A proline in an exposed loop marked the site on the target, a GAF domain-containing protein. Several side chains of the starting design, a 65-residue minibinder with three helices, gathered around its ring. All structures and outcomes described here were computed, and none was measured in an experiment.

Target sequence: MMHDYQAMIDQLRESLNVDFIGLAMPSDLILQTDIHWRYVSGETNERYKKIELKKGKGVAGIVIKTGRDWIELDIESSSLQTHLFDFPIIRFEKLTNFIAVPLWKYNKVAAVLLIGNRSKRPFTLTMHEQLKTSIEQGLGAFYRKDVINSVKA

Starting binder sequence: DIELTLEVLYKIYRAKKRGKPADFSKLDYPENQEKAKQYQALSPEEQQRYIELAERYFERNFGDR

Predicted starting complex, target first:
Amino acid sequence: MMHDYQAMIDQLRESLNVDFIGLAMPSDLILQTDIHWRYVSGETNERYKKIELKKGKGVAGIVIKTGRDWIELDIESSSLQTHLFDFPIIRFEKLTNFIAVPLWKYNKVAAVLLIGNRSKRPFTLTMHEQLKTSIEQGLGAFYRKDVINSVKA
Amino acid sequence: DIELTLEVLYKIYRAKKRGKPADFSKLDYPENQEKAKQYQALSPEEQQRYIELAERYFERNFGDR
């Protein structure tokens, strides 16, 4: 089954009413590395095409390594601000916040979906709940994998 | 019901975890300021509902962050 990921993220960006969406994928799924932004929506230039990340590097590489959602509500007030050189998608697209989530295939993190706004425009609770609902059953060939966390006192 | 931004909700969550009143003084975007003002105008009982929402929301989604 062939999926139109560009159309999917264009539609998602419109429905969430956010400034930017990116979908990153590793070229080497075994090692989960050689990570590129394969599809973007709302981009302001084409510099995302030059980004190449290793596992554990950049927003996408860190999410691939951790397998966990990563939310930065205000990058300016975050420790990330002093390390923006290490996060080219944030720098190139001038993001002021982001939500980045892992997507799974073959029991591995195989994509990262990034949602971001510019100019300090905030995320709402409604938008984040819509995002979760929209990808609950997956995105194309990718799935969301919920880890049941047991919380011990 | 108030539709809070995630920044306002997070400030509420952090205040609960620290045992301190929520501090909205550094929010500079108009929508954040408006939502903080709406929350601050609520009764303590109604504020408690949003505190509980914030706890459930951030613990459920990001536990131990």
């Amino acid at each position: 089954m062939m999926h139109d990921y560009q159309a999917m993220i264009d539609q998602l960006r419109e429905s969430l009413n956010v400034d930017f969406i990116g979908l990153a994928m590793p070229s080497d799924l075994i090692l989960q590395t050689d990570i590129h932004w394969r599809y973007v929506s709302g981009e302001t230039n084409e510099r995302y095409k030059k980004i190449e990340l290793k596992k554990g590097k950049g927003v996408a590489g860190i999410v691939i390594k951790t397998g966990r959602d990563w939310i930065e509500l205000d990058i300016e007030s975050s420790s990330l601000q002093t390390h923006l050189f290490d996060f080219p998608i944030i720098r190139f697209e001038k993001l002021t916040n982001f939500i980045a989530v892992p997507l799974w295939k073959y029991n591995k993190v195989a994509a990262v979906l990034l949602i971001g706004n510019r100019s300090k425009r905030p995320f709402t609770l409604t938008m984040h709940e819509q995002l979760k609902t929209s990808i609950e059953q997956g995105l194309g060939a990718f799935y969301r994998k919920d880890v049941i966390n047991s919380v011990k006192a | 019901d108030i539709e809070l931004t995630l920044e306002v909700l997070y400030k509420i969550y952090r205040a609960k975890k620290r045992g301190k009143p929520a501090d909205f003084s550094k929010l500079d975007y108009p929508e954040n300021q408006e939502k903080a003002k709406q929350y601050q105008a609520l009764s303590p009982e109604e504020q408690q509902r949003y505190i509980e929402l914030a706890e459930r929301y951030f613990e459920r989604n990001f536990g131990d962050r």

That proline, target P122, was met by binder T5, Y29, E31 and N32. Beside it, binder L6 lay against target L73, F123, T124, L125 and H128, while binder helix 3 reached target I71, L125 and H128. All mutations were in the binder. Each variant was made from the best design so far, called the reference, and compared with it.

E3G with L9I ranked about the same as the starting design, which remained the reference. Binder E3, in the N-terminal loop, had hydrogen-bonded to target T124 and T126, and glycine kept no stable contact. In helix 1, I9 rested on target L125, which L9 had only grazed. The changes may have offset each other, or both may have mattered little.

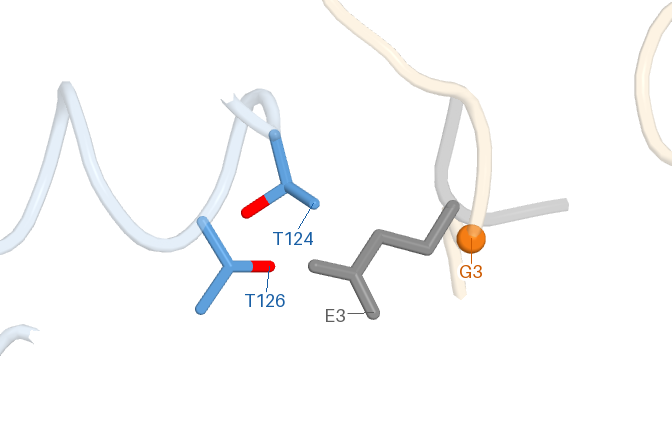
E3G near target T124 and T126, with the old side chain in gray, the new one in orange and target residues in blue. Throughout, dashed lines are the polar contacts of just the one model drawn; the text goes by what most predictions agree on, which may be fewer bonds.

L9F with L53F ranked worse. Binder L53 in helix 3 had packed against target L125, with L9 at the edge of that contact. The variant could not be placed on the target with confidence. Two larger rings may have crowded this spot, though neither mutation could be blamed individually.

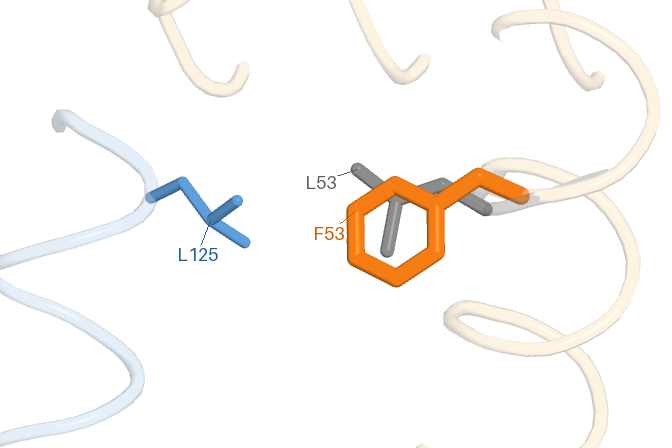
L53F beside target L125.

L6T decreased predicted affinity. The binder's helix 1 leucine had filled the largely nonpolar patch around target L73, F123 and L125, with a backbone hydrogen bond to F123. No reliable binding mode emerged for threonine, which is shorter and partly polar and probably could not fill that space.

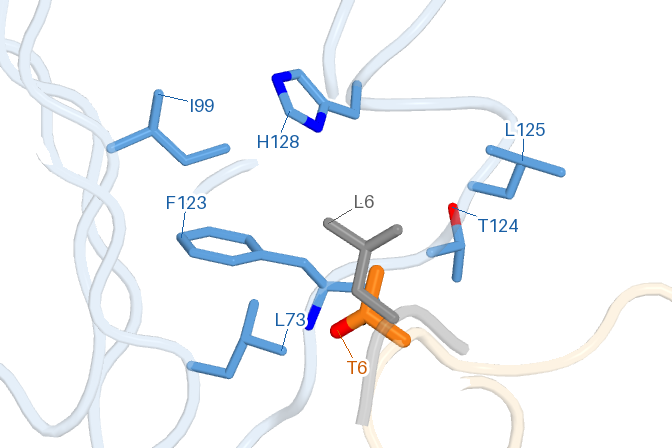
L6T among target L73, I99, F123, T124, L125 and H128.

F62L left the ranking essentially unchanged. Binder F62 in helix 3 had leaned on target I71, whereas leucine made no lasting contact. The ring's packing there apparently contributed little.

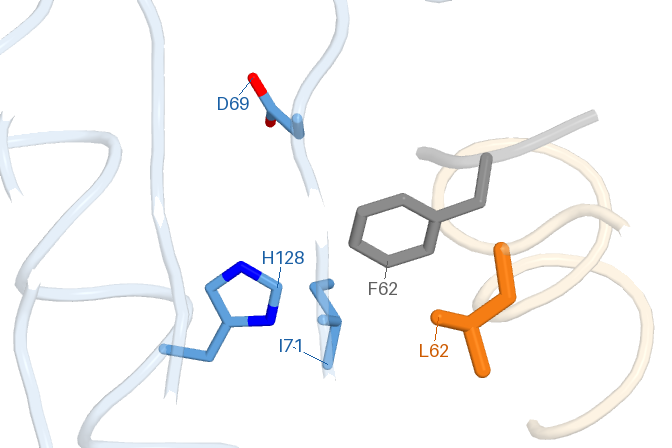
F62L near target D69, I71 and H128.

With F62M, predicted affinity again stayed level. Methionine gave up the packing on target I71, and its backbone hydrogen-bonded to that of target N149, near the end of the chain. This exchange brought no net benefit, and the starting design was still the reference.

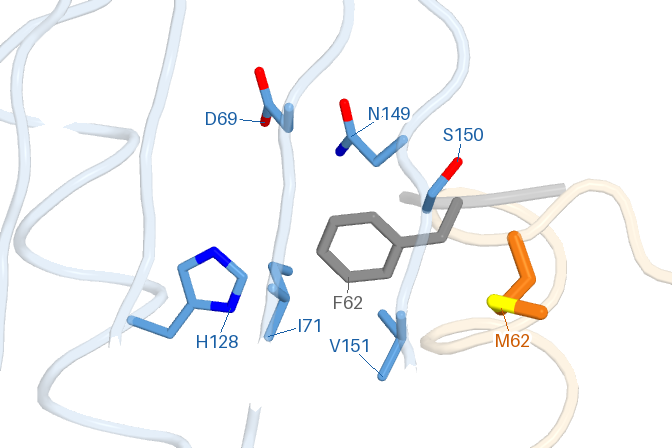
F62M with target D69, I71, H128 and N149.

L6S ranked far worse. In place of leucine's close fit against target L73, F123 and L125, the model offered no trustworthy arrangement of the complex. Serine has even less nonpolar surface than threonine, so the larger loss suggested that binder position 6 needed hydrophobic bulk.

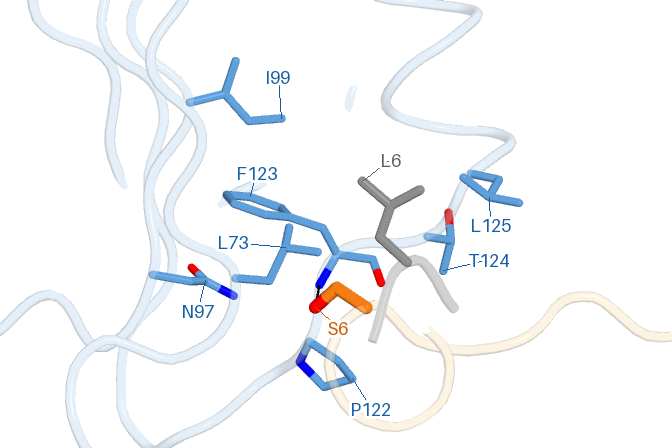
L6S among target L73, I99, F123, T124 and L125.

Y29W increased predicted affinity and became the reference. Tyrosine, in the binder loop before helix 2, had covered target K120, R121 and P122. Tryptophan kept these and extended to target D74, T96 and N97. Its broader ring system plausibly suited the proline ring and the aliphatic stems of lysine and arginine. The gain came despite lost hydrogen bonds from binder E3 to target T124 and from the binder L4 backbone to target L125. Binder D28 also came near the like charge of target D74.

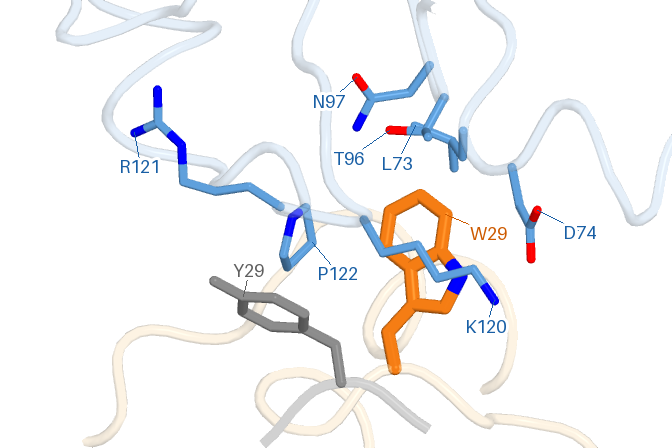
Y29W with target D74, T96, N97, K120, R121 and P122.

The E31K variant ranked worse. Both glutamate and lysine packed on target P122 from binder helix 2. Elsewhere, hydrogen bonds formed from binder E3 to target T124 and from binder W29 to target D74, while a salt bridge between binder R60 and target E129 disappeared. The contacts gave no clear explanation, although a positive charge may have been unwelcome near the loop bearing target K120 and R121.

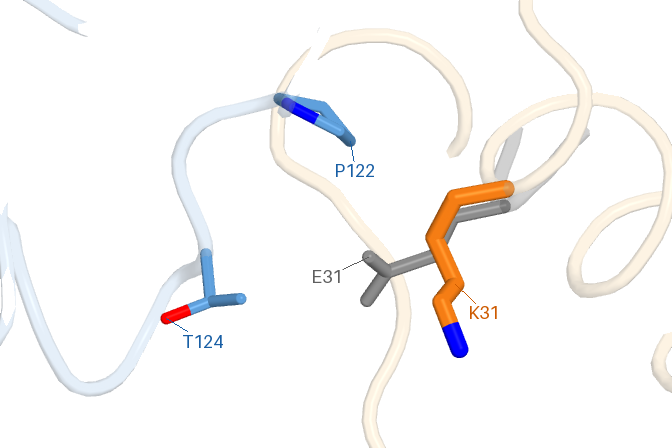
E31K beside target P122 and T124.

F62Y made no appreciable difference to predicted affinity and was not kept. Tyrosine retained the packing on target I71, added contact with target D69 and H128, and hydrogen-bonded to D69. Binder E3 also regained its bond to target T124. An exposed hydrogen bond competes with water, which may be why the additions counted for so little.

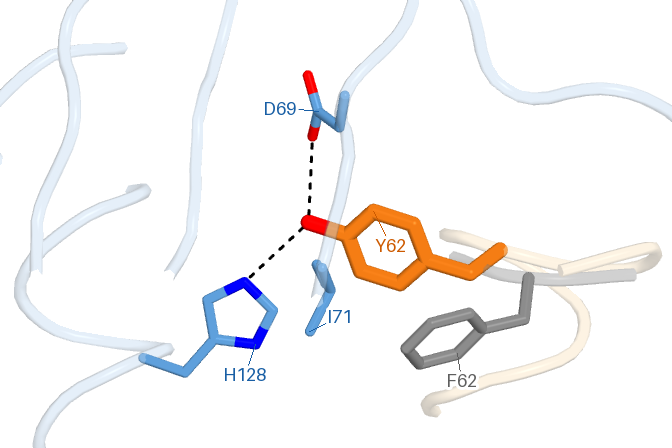
F62Y near target D69, I71 and H128.

Y57F with N61Y ranked level with the reference. In binder helix 3, F57 stayed on target L125 and H128 but lost tyrosine's hydrogen bond to H128 and its contact with target E129. N61 had hydrogen-bonded to target K132, whereas Y61 bonded to H128 and lay on target D69 and I71. Binder F62 lost I71, binder W29 lost target N97, and the salt bridge from binder R60 to E129 broke, while binder E3 recovered its bond to target T124. Y61 seemed largely to take over its neighbour's place, and the pair was not carried forward.

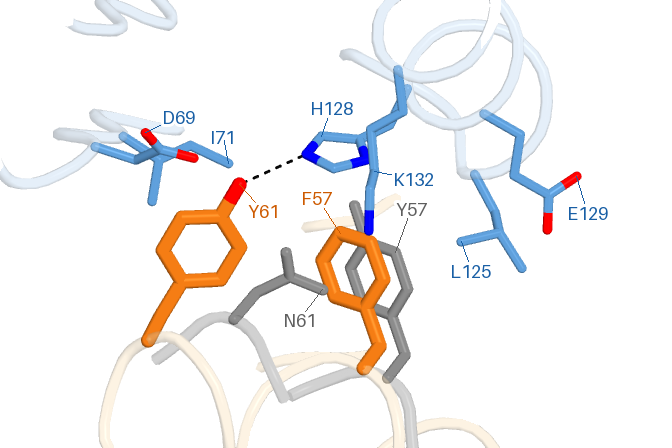
Y57F and N61Y with target D69, I71, L125, H128, E129 and K132.

Y10F with W29D sharply decreased predicted affinity. Binder Y10 in helix 1 had rested on target L73, and binder W29 had spanned the surface around target P122. The variant's position on the target was too uncertain to assign contacts. Trading a large aromatic for a small acid was the likelier cause, but this pair could not establish that.

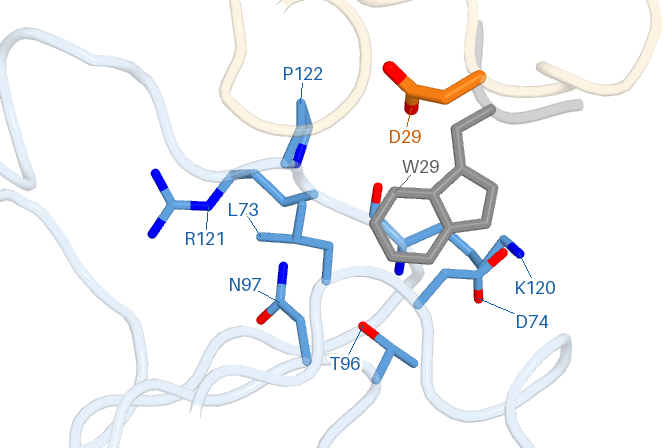
W29D with target D74, T96, N97, K120, R121 and P122.

D28T with F62Y ranked better, and both mutations entered the reference. In the binder loop, T28 only brushed target D74, where D28 had presented a like charge. Y62 packed on target I71 as phenylalanine had, and binder N61 lost its hydrogen bond to target K132. Since F62Y alone had been neutral, relief of charge repulsion was the more plausible reason, although D28T was not tested alone.

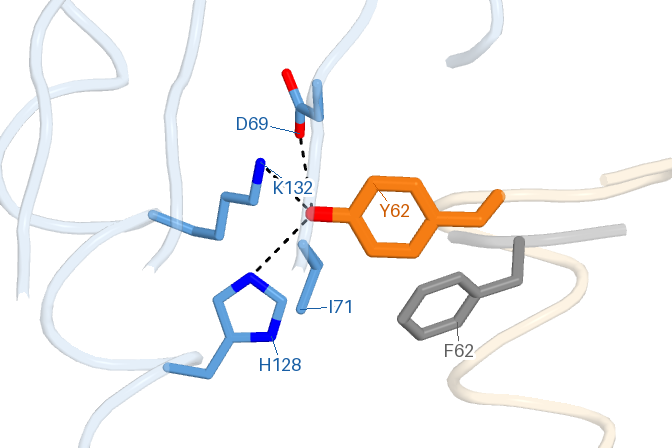
F62Y with target D69, I71, H128 and K132.

W29D on its own ranked far worse. Aspartate hydrogen-bonded to the backbone of target K120 and still touched K120 and P122, but it abandoned target D74, T96, N97 and R121. This mutation was therefore sufficient for a large loss. Despite the basic residues nearby, the site appeared to reward broad coverage over a negative charge.

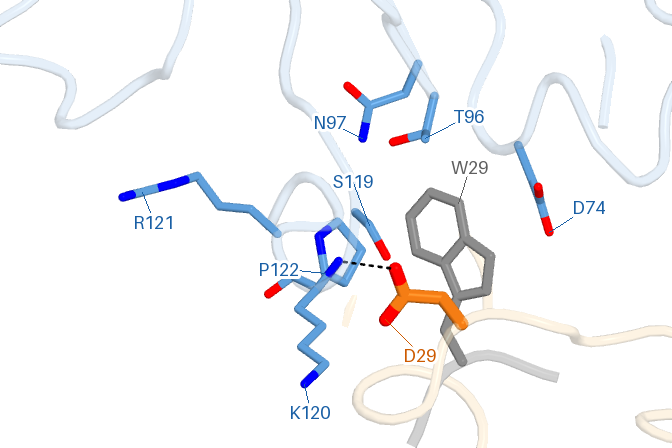
W29D with target D74, T96, N97, K120, R121 and P122.

Predicted affinity increased with E7N, which was added to the reference. Binder E7 in helix 1 had lain against target L73, with its carboxylate close to target D74. Asparagine removed that charge and hydrogen-bonded to the L73 backbone. Both effects could have helped, and the result echoed the earlier removal of an acid near D74.

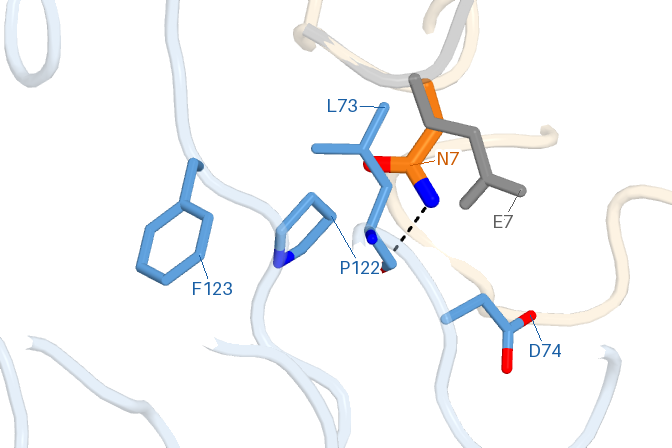
E7N near target L73, D74, P122 and F123.

Y57F, made alone, ranked better and gave a new reference. The binder ring remained on target L125 and H128, without the hydrogen bond to H128 or the contact with target E129. The contacts did not explain the gain, though the hydroxyl may have cost more to strip of water than its bond repaid. The earlier neutral result had included N61Y and used a different reference, so the benefit may have depended on context.

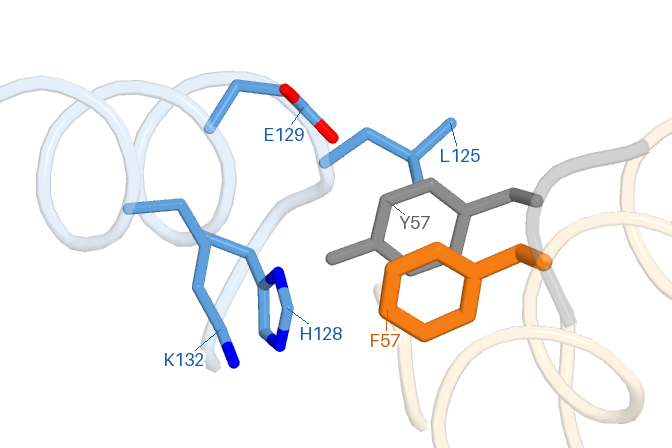
Y57F with target L125, H128, E129 and K132.

R65Y did not shift the ranking noticeably. The binder's C-terminal arginine had skimmed target W70 and I71. Tyrosine packed on target D69 and W70 and hydrogen-bonded to the D69 backbone. Contacts made by a presumably mobile chain end may have been worth little, and arginine was retained.

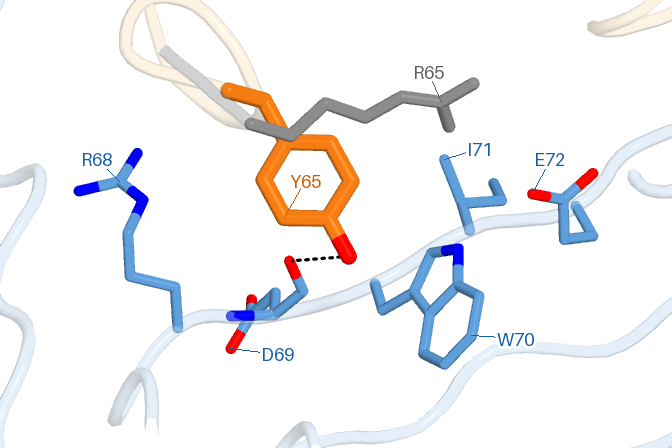
R65Y near target R68, D69, W70 and I71.

For E31A, predicted affinity was about unchanged, so the reference stood. Alanine still touched target P122, suggesting that the base of the binder side chain sufficed. Because losing the acid was harmless here, the earlier E31K penalty more likely came from lysine's charge or length.

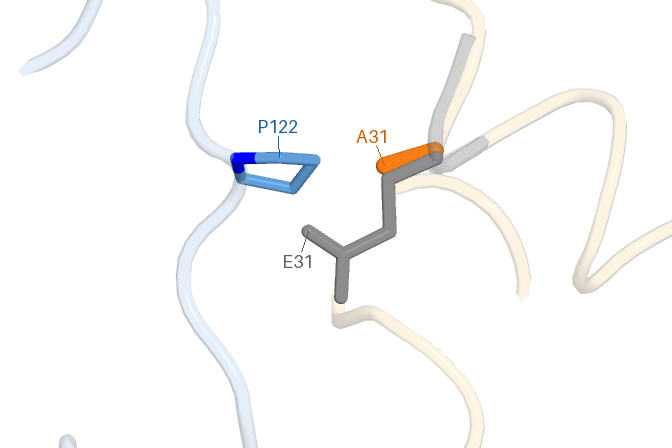
E31A beside target P122.

E59M ranked on a par with the reference. Neither glutamate nor methionine at this position in binder helix 3 held any contact with the target, so the added hydrophobic surface had no evident partner.

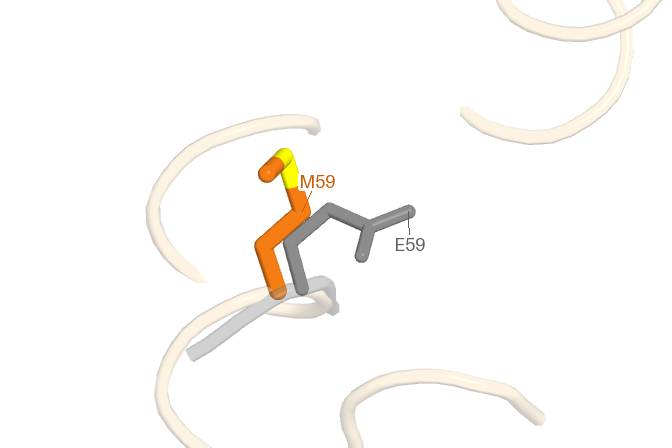
E59M, with no target residue close enough to be drawn.

E59N likewise had no clear effect on predicted affinity. Asparagine stayed clear of the target just as glutamate had, consistent with a binder position outside the interface.

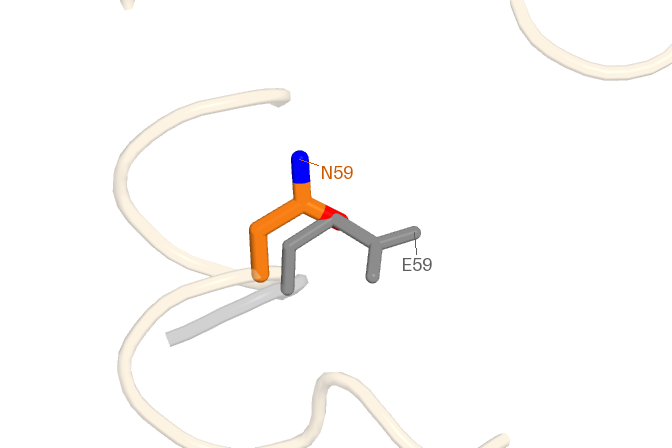
E59N, with no target residue near enough to appear.

The best design overall carried E7N, D28T, Y29W, Y57F and F62Y. It ranked far better than the start, and its interface was predicted with confidence. In that model, binder Y62 packed on target D69, W70, I71 and H128 and hydrogen-bonded to H128, while binder D64 formed a salt bridge with target R68.

Final binder sequence: DIELTLNVLYKIYRAKKRGKPADFSKLTWPENQEKAKQYQALSPEEQQRYIELAERFFERNYGDR

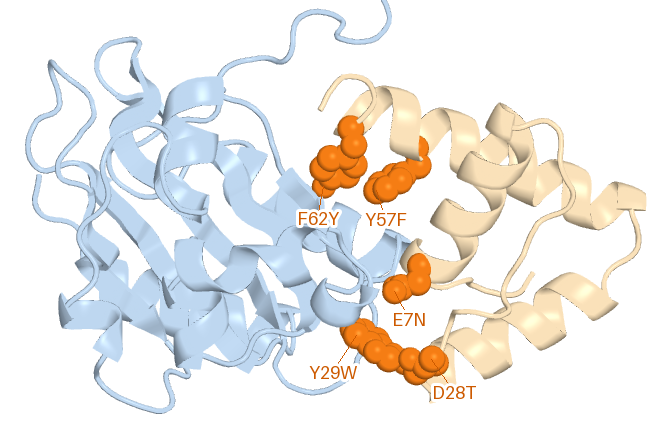
The whole final complex, with the target in pale blue, the binder in pale orange and the side chains that differ from the start as orange spheres.

The predictions favored an interface carried by two binder positions. Position 6 called for leucine's hydrophobic bulk against target L73, F123 and L125, and position 29 for a broad aromatic, tryptophan being the best tried, over target K120, R121 and P122. Near target D74 they favored uncharged polar residues, with asparagine at binder position 7 and, less certainly, threonine at 28. Phenylalanine at binder position 57 suited target L125 and H128, while binder positions 59, 62 and 65 tolerated the substitutions tried. The changes to avoid were small polar residues at binder position 6, aspartate at 29, lysine at 31, phenylalanines at 9 and 53 together, and acidic side chains facing target D74.